Biochemist: The target is a YbaK/aminoacyl-tRNA synthetase-associated domain-containing protein from Streptosporangiales.

Target sequence: MKDALTIHRALLERETQHEIVRLPRAVAHADELPRALGLPADRCLVTRVYACDDVHRGRGFLTGVVVAAGERPRTDVVRLGVGARTVRPARADLVNAATEYAAGLVCPLLLPPAMPLLMDQRIIDGLAIDDVVYTATGEPSTALGIRALDLYALSGAKPVHLFGPGPRPPARRMRAEPRHPVG

Starting minibinder: MEILNETKTFLELELEFTLDDGDTLAVYVFYDKITGEVLSIDVSPPDNFDDLDGFLKIMKKYFKEHNISPKLQKEVIKEVKKVYKEYKKKR

In silico complex, binder last:
């Protein structure tokens, strides 16, 4: 499984400035990073993984989508952005096997070369050239701090308007009654 | 219902509803287990989203049978209707 050491070594080879941050408490999902780091959600990036299908392929493929923590694009927008017939969020076991990252803790670096990677256009448009973002490393005890534009360049991501035009809205939260949503 | 991923903090669910003609609507729910909040609902409509009432009927039966919370039911139904309206505008 890929982890912070794997990422650190790759970034050293690329001579890219970065920081491996030891988290004050372990996280199981990159959406936890704002709370764990005490940072705004728009400074923490999550790579969501989707299972895709194509009319001309005999098999499905995976696509990564980089968004701010707490944000989830609609699957029909992801479908159009990647040019797939069908798109659905990928199961954790498939993510683990294909990316070698723990599901929920996927880093947008060192993904399989054939795996498409989209990035929310607002991440590139909304950040200054030296702004630092934080993302998962495949392991629960660390996060990667890196300049957003270096992450974009090294990941090879395709920028896409995942949430429509204009400024990025904050993640919408609705208070629910304390209960498990599934029986 | 299918659990796509579950951690101590988050639950990611797929709900799938299929009419007799094979048209399938999927709903993806992202749930914060600590706060009890529904963080997002995403609806993947069928290719031919013409029978909203048919989907609502089987959804409501499912929600009753599985004791789905009234709040989550409302949020899911609201998002399904929103996506239906968007589909009708694009025709």
């Amino acid at each position: 499984m890929k982890d912070a050491l794997t990422i650190h070594r790759a970034l050293l080879e690329r001579e890219t400035q970065h920081e491996i941050v030891r988290l004050p408490r372990a996280v199981a999902h990159a959406d936890e990073l704002p709370r764990a780091l005490g940072l705004p959600a728009d400074r923490c990036l999550v790579t969501r993984v989707y299972a895709c299908d194509d009319v001309h392929r005999g098999r499905g493929f995976l696509t990564g989508v980089v968004v701010a923590a707490g944000e989830r694009p609609r699957t029909d927008v992801v479908r159009l952005g990647v040019g797939a017939r069908t798109v659905r969020p990928a199961r954790a076991d498939l993510v683990n096997a294909a990316t070698e990252y723990a599901a929920g803790l996927v880093c947008p670096l060192l993904l399989p070369p054939a795996m498409p990677l989209l990035m929310d256009q607002r991440i590139i448009d909304g950040l200054a050239i030296d702004d630092v973002v934080y993302t998962a490393t495949g392991e629960p005890s660390t996060a990667l701090g890196i300049r957003a534009l270096d992450l974009y360049a090294l990941s090879g991501a395709k920028p896409v308007h995942l949430f429509g035009p204009g400024p990025r809205p904050p993640a919408r939260r609705m208070r629910a009654e304390p209960r498990h949503p599934v029986g | 219902m299918e659990i796509l991923n579950e951690t101590k903090t988050f639950l990611e669910l797929e709900l799938e509803f299929t009419l007799d003609d094979g048209d399938t609507l999927a709903v993806y729910v992202f749930y914060d287990k600590i706060t009890g909040e529904v963080l997002s609902i995403d609806v993947s409509p069928p290719d031919n989203f013409d029978d909203l009432d048919g989907f609502l009927k089987i959804m409501k039966k499912y929600f009753k049978e599985h004791n789905i919370s009234p709040k989550l039911q409302k949020e899911v139904i609201k998002e399904v209707k929103k996506v239906y309206k968007e589909y009708k505008k694009k025709r």

Structural biologist: Every structure and outcome here is computed, and none is measured.

Biochemist: True or false: compared with the starting design, the binder substitution Thr7Met changes predicted binding very little.

Structural biologist: False; predicted binding deteriorates sharply. Thr7 sits in a binder loop against the target's Ala28. With methionine, the binder cannot be placed reliably, so there are no new contacts to interpret. The longer side chain may not fit where threonine does.

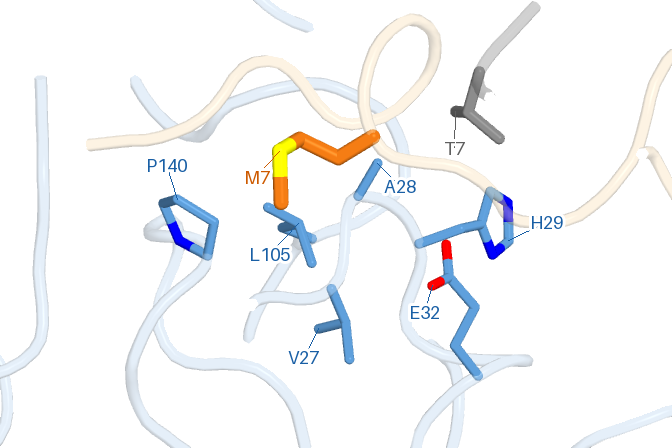
Thr7Met laid onto the earlier pose near target Ala28, His29 and Glu32, with the old side chain gray, the new one orange and target residues blue. In every panel, a dashed line is a polar contact in that particular model; the discussion ignores those that don't recur across predictions.

Biochemist: True or false: the Asn5His variant is predicted to bind less tightly than the running best.

Structural biologist: False; it is predicted to bind much more tightly, and becomes the running best. Asn5, on the binder's first strand, rests against target Ala92. Histidine keeps that contact and also reaches target Ala103, so its ring plausibly covers this small nonpolar patch better. The gain comes despite binder Tyr31 losing contact with target Pro181.

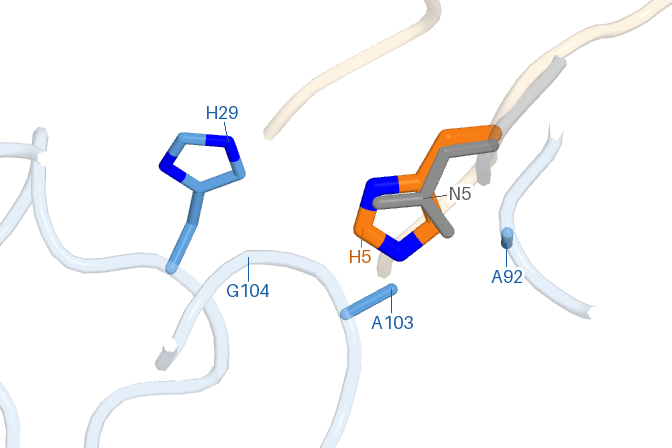
Asn5His beside target His29, Ala92, Ala103 and Gly104.

Biochemist: Label the Glu16Lys/Ile41Val variant as a gain, a loss or neutral for predicted binding.

Structural biologist: A gain, and both substitutions are carried forward. Binder positions 16 and 41, on the second and fourth strands, make no consistent target contact before or after. The binder settles differently on the target, but the contacts do not explain the improvement, and neither substitution can be credited alone.

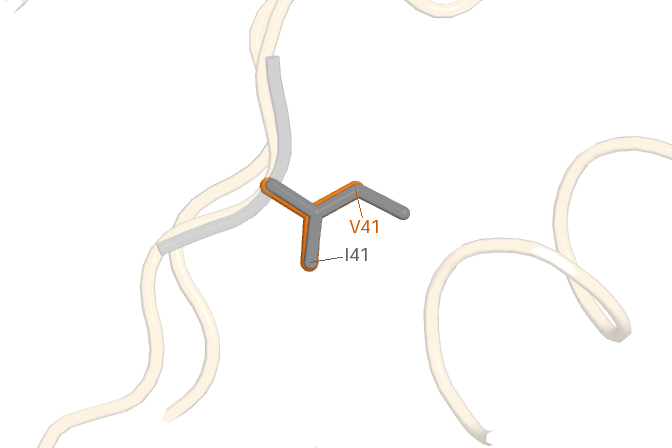
Ile41Val, with no target residue near enough to be drawn.

Biochemist: Is His5Asp/Thr9Asn predicted to bind better than, worse than or the same as the running best?

Structural biologist: Much worse. Binder Asp5 still meets target Ala92 but loses Ala103, and the pose moves. In the binder loop, Asn9 keeps threonine's contact with target Glu32 and adds a hydrogen bond to it. Trading the ring for a short, charged group beside two alanines may outweigh that bond, though the effects are not separated.

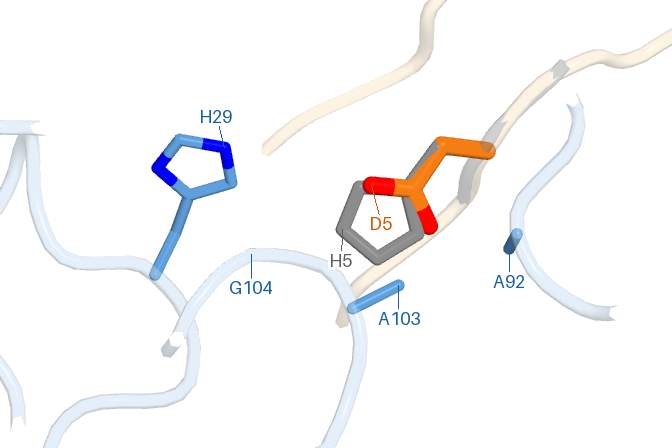
His5Asp near target Ala92 and Ala103, with the old binder laid onto the new pose.

Biochemist: True or false: compared with the running best, Glu2Gly/Phe10His changes predicted binding very little.

Structural biologist: False; predicted binding falls steeply. Glu2, on the binder's first strand, lies against target Arg91 and forms a salt bridge with it; glycine does neither. Phe10, on the binder's second strand, covers target His29, Asp31 and Glu32, whereas histidine retains only Glu32. Either loss could matter, and glycine may also loosen the strand.

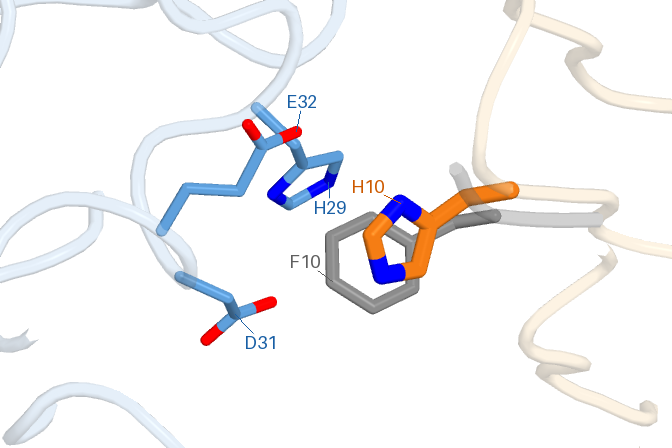
Phe10His beside target His29, Asp31 and Glu32.

Biochemist: True or false: Phe10Tyr/Glu14Met is expected to bind less tightly than the running best.

Structural biologist: True, it is expected to bind less tightly. Binder Tyr10 meets the same target residues as phenylalanine. Along the same strand, Met14 gives up glutamate's marginal contact with target Arg88. The contacts explain little here; the added hydroxyl or the missing negative charge near arginine could be responsible.

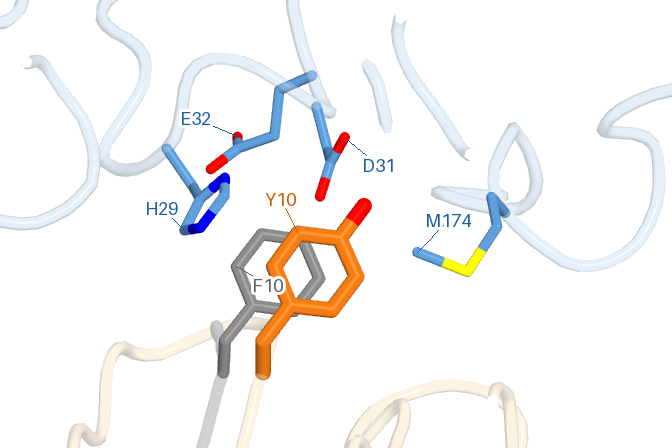
Phe10Tyr with target His29, Asp31, Glu32 and Met174.

Biochemist: How would you label Phe30Trp for predicted binding: gain, loss or neutral?

Structural biologist: Neutral, so the running best keeps Phe30. This third-strand residue leans on target Arg72, and tryptophan reaches target His29 as well. Binder Tyr28 also picks up target Thr75. However, binder Thr9 and Phe10 lose target Glu32, and Phe10 loses Asp31 too. The larger ring seems to redistribute contacts without a net benefit.

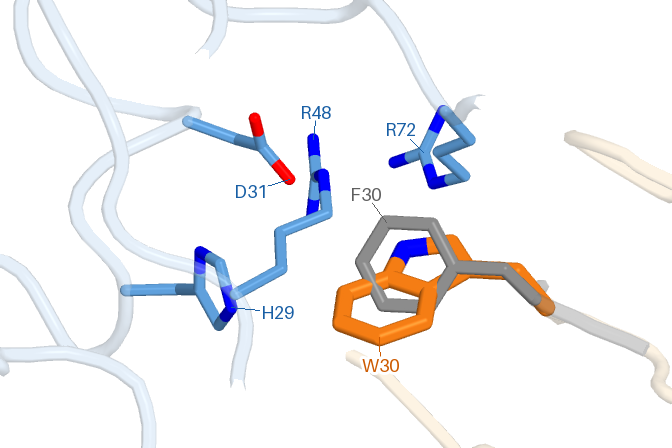
Phe30Trp among target His29, Asp31, Arg48 and Arg72.

Biochemist: Is predicted binding better, worse or the same with Leu4Val/Glu86Asp?

Structural biologist: Far worse. On the binder's first strand, Val4 preserves leucine's contact with target Pro89 and its backbone hydrogen bond with target Ala92. On the binder's second helix, Asp86 loses glutamate's salt bridge to target Arg74, which pairs with binder Glu79 instead. Aspartate has the same charge but is probably too short, although valine may share the blame.

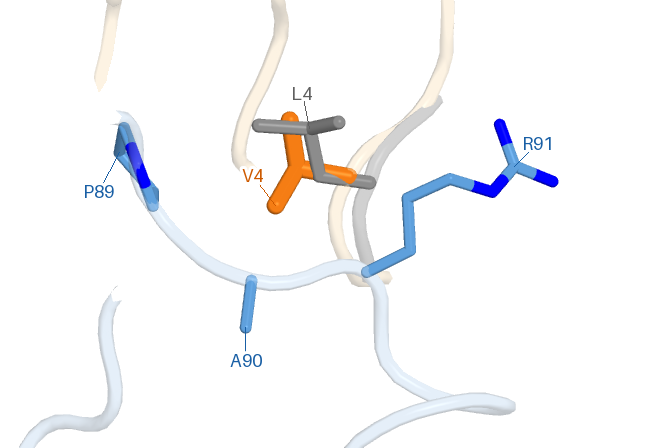
Leu4Val alongside target Pro89, Ala90 and Arg91.

Biochemist: True or false: Ser40Val/Glu86Lys leaves predicted binding close to that of the running best.

Structural biologist: False; predicted binding deteriorates greatly. Binder position 40, on the fourth strand, touches target Arg72 as either serine or valine. Binder Lys86 loses the salt bridge to target Arg74, as expected of a charge reversal, and binder Phe10 loses target Glu32. The binder's Asp42 and Glu79 now pair with Arg74, but these new bridges do not rescue the variant.

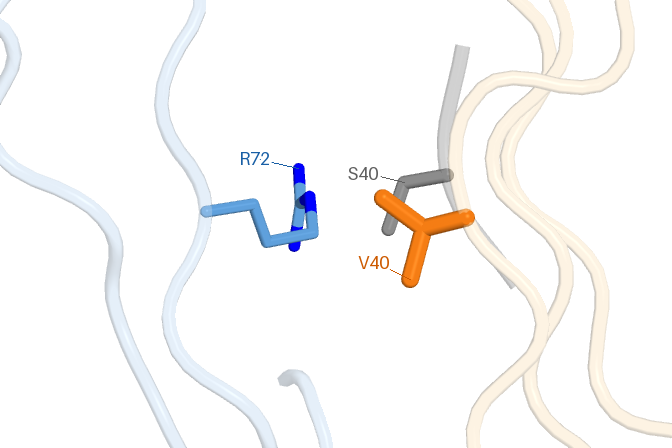
Ser40Val next to target Arg72.

Biochemist: True or false: the Lys8Pro/Thr9Gln variant is modelled as binding less tightly than the running best.

Structural biologist: False; it is modelled as binding more tightly, and both substitutions are kept. In the binder loop, Lys8 has no lasting target contact, while Pro8 grazes target Ala28. Binder Gln9 touches target Glu32 more lightly than threonine does. Such faint contacts hardly explain the gain. Proline might stiffen the loop in a useful shape, but its effect is not isolated.

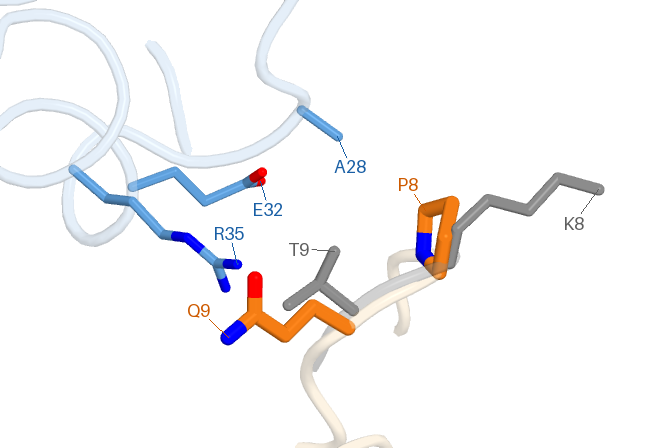
Lys8Pro/Thr9Gln near target Ala28, Glu32 and Arg35.

Biochemist: Label Phe10Val/Phe30Leu as a predicted gain, loss or neutral change in binding.

Structural biologist: A large predicted loss. Binder Val10 keeps target His29 but loses Asp31, while binder Leu30 leaves target Arg72 for Asp31 and Gly70. The binder repositions, bringing its His5 to target His29 and its Thr7 and Gln9 to target Glu32. Meanwhile, target Ala92 loses both its backbone hydrogen bond with binder Leu4 and its contact with His5, and binder Tyr28 parts from target Arg88. Together, the two aromatic rings may support the orientation that lets the first strand pair with the target.

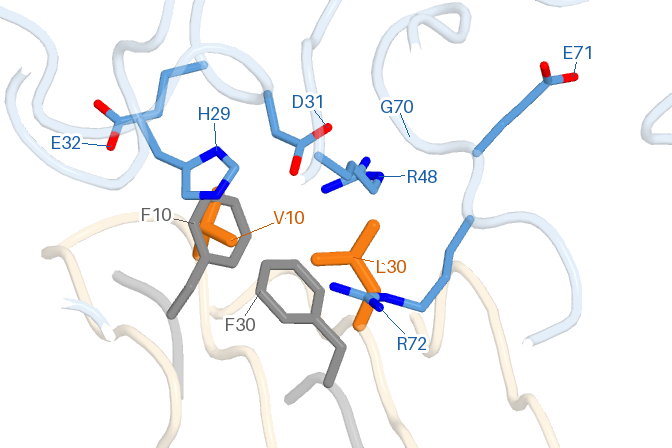
Phe10Val/Phe30Leu with target His29, Asp31, Gly70 and Arg72.

Biochemist: Is His5Asn/Gln9Glu better, worse or the same as the running best in predicted binding?

Structural biologist: Much worse. Returning binder position 5 to asparagine keeps target Ala92 but forfeits Ala103, the contact gained with histidine. Binder Glu9 forms a salt bridge with target Arg25, yet also lies against the negatively charged target Glu32. The pose changes, and binder Phe30 gains target Asp31. Both the missing ring and charge repulsion are plausible costs.

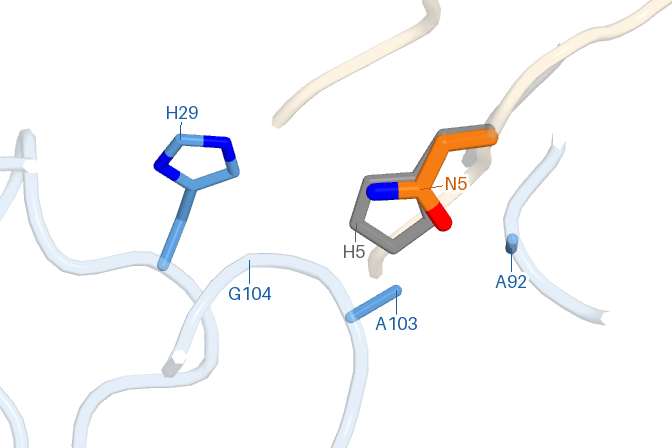
His5Asn beside target His29, Ala92, Ala103 and Gly104.

Biochemist: True or false: Leu4Arg/Ser40Trp makes very little difference to predicted binding.

Structural biologist: False; predicted binding deteriorates severely. In the running best, Leu4 lies against target Pro89 and hydrogen bonds to the backbone of target Ala92, while binder Ser40 just brushes target Arg72. The variant has no dependable placement. Arginine near the target's Arg88 and Arg91 could be repelled, and tryptophan could crowd the interface, but both ideas are conjecture.

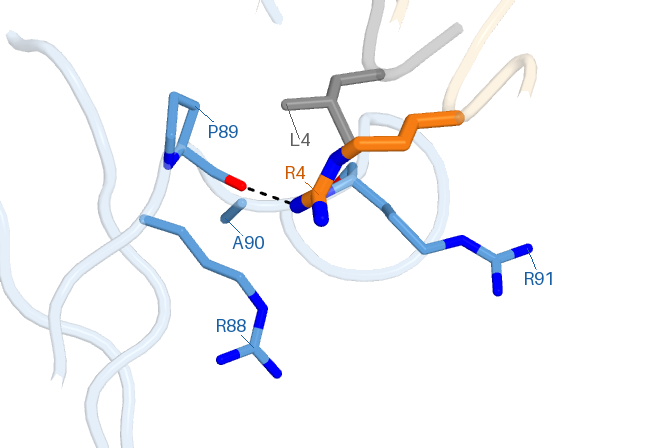
Leu4Arg with target Arg88, Pro89, Ala90 and Arg91.

Biochemist: True or false: Leu4Phe/Glu86Gln is predicted to bind less tightly than the running best.

Structural biologist: True, predicted binding is weaker. Binder Phe4 retains leucine's interactions and adds target Arg88 and Arg91, while the pose adjusts and binder Tyr28 reaches target Thr75. The uncharged binder Gln86, however, loses the salt bridge to target Arg74. That loss may outweigh the extra packing, though phenylalanine's own effect remains unknown.

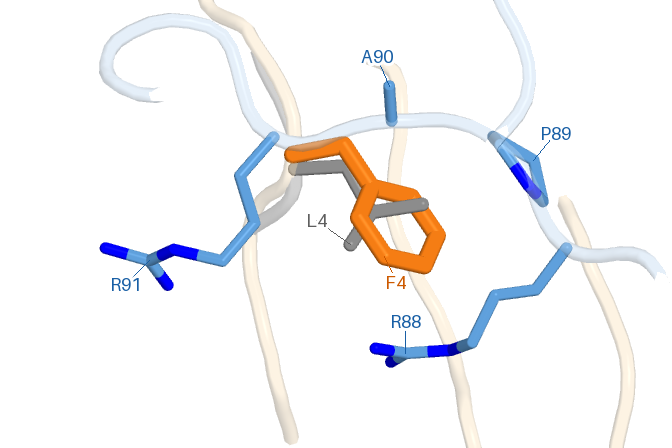
Leu4Phe alongside target Arg88, Pro89 and Arg91.

Biochemist: For predicted binding, is Glu2Val/Leu4Asp a gain, a loss or neutral?

Structural biologist: A loss. In the running best, Glu2 forms salt bridges with target Arg88 and Arg91; valine only skims Arg91. Binder Asp4 takes over both bridges and keeps the backbone hydrogen bond, but loses target Pro89. Elsewhere, binder Thr7 meets target His29, binder Glu14 pairs with Arg91, and binder Lys82 approaches the similarly charged target Arg74. Relocating the acid apparently preserves charge pairing at the expense of useful nonpolar contact.

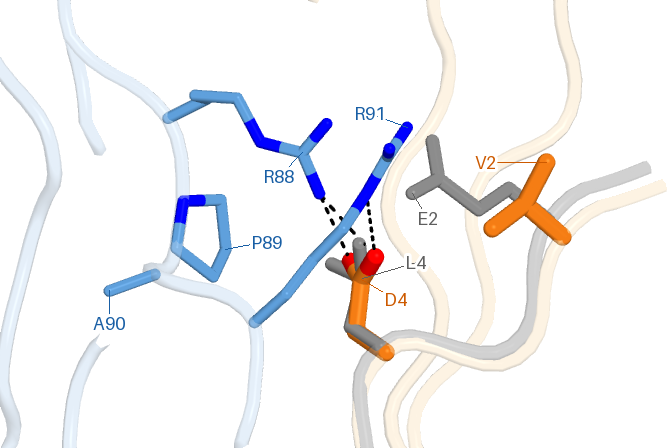
Glu2Val/Leu4Asp near target Arg88, Pro89 and Arg91.

Biochemist: Which design is best overall?

Structural biologist: The one carrying Asn5His/Lys8Pro/Thr9Gln/Glu16Lys/Ile41Val. It is predicted to bind far better than the start, with a confidently modelled interface.

Final sequence: MEILHETPQFLELELKFTLDDGDTLAVYVFYDKITGEVLSVDVSPPDNFDDLDGFLKIMKKYFKEHNISPKLQKEVIKEVKKVYKEYKKKR

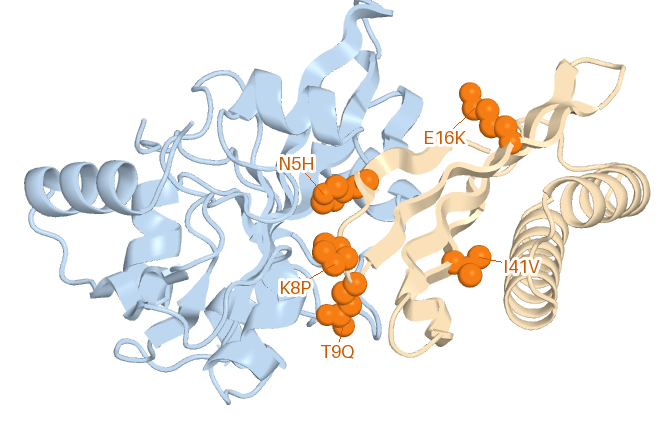
The whole final complex, with the target pale blue, the binder pale orange and side chains that differ from the start as orange spheres.

Biochemist: What does this target want from a binder?

Structural biologist: The predictions favor a first strand whose Leu4 pairs with the backbone of target Ala92 and rests on target Pro89, and whose His5 spans target Ala92 and Ala103. That histidine is the only improvement traced to a single substitution. They also favor aromatic rings at binder positions 10 and 30: phenylalanine against target His29 and Asp31, and phenylalanine or tryptophan against target Arg72. The preferred binder loop keeps Thr7 against target Ala28, followed by Pro8 and Gln9.

Acidic side chains suit the target's arginines. Binder Glu2 pairs with Arg88 and Arg91, Glu14 with Arg88, and Glu86 with Arg74. Every variant replacing one of these glutamates fares worse, though always with a second substitution present. Binder Tyr28 also lies against target Arg88 and Pro89, and binder Asp42 hydrogen bonds to target Thr75, but neither is varied.

The predictions argue against methionine at binder position 7 and, less directly, against shrinking the rings at 5, 10 and 30, putting a charge at 4, or shortening, neutralizing or reversing the acid at 86. New contacts often fail to make up for disturbing these.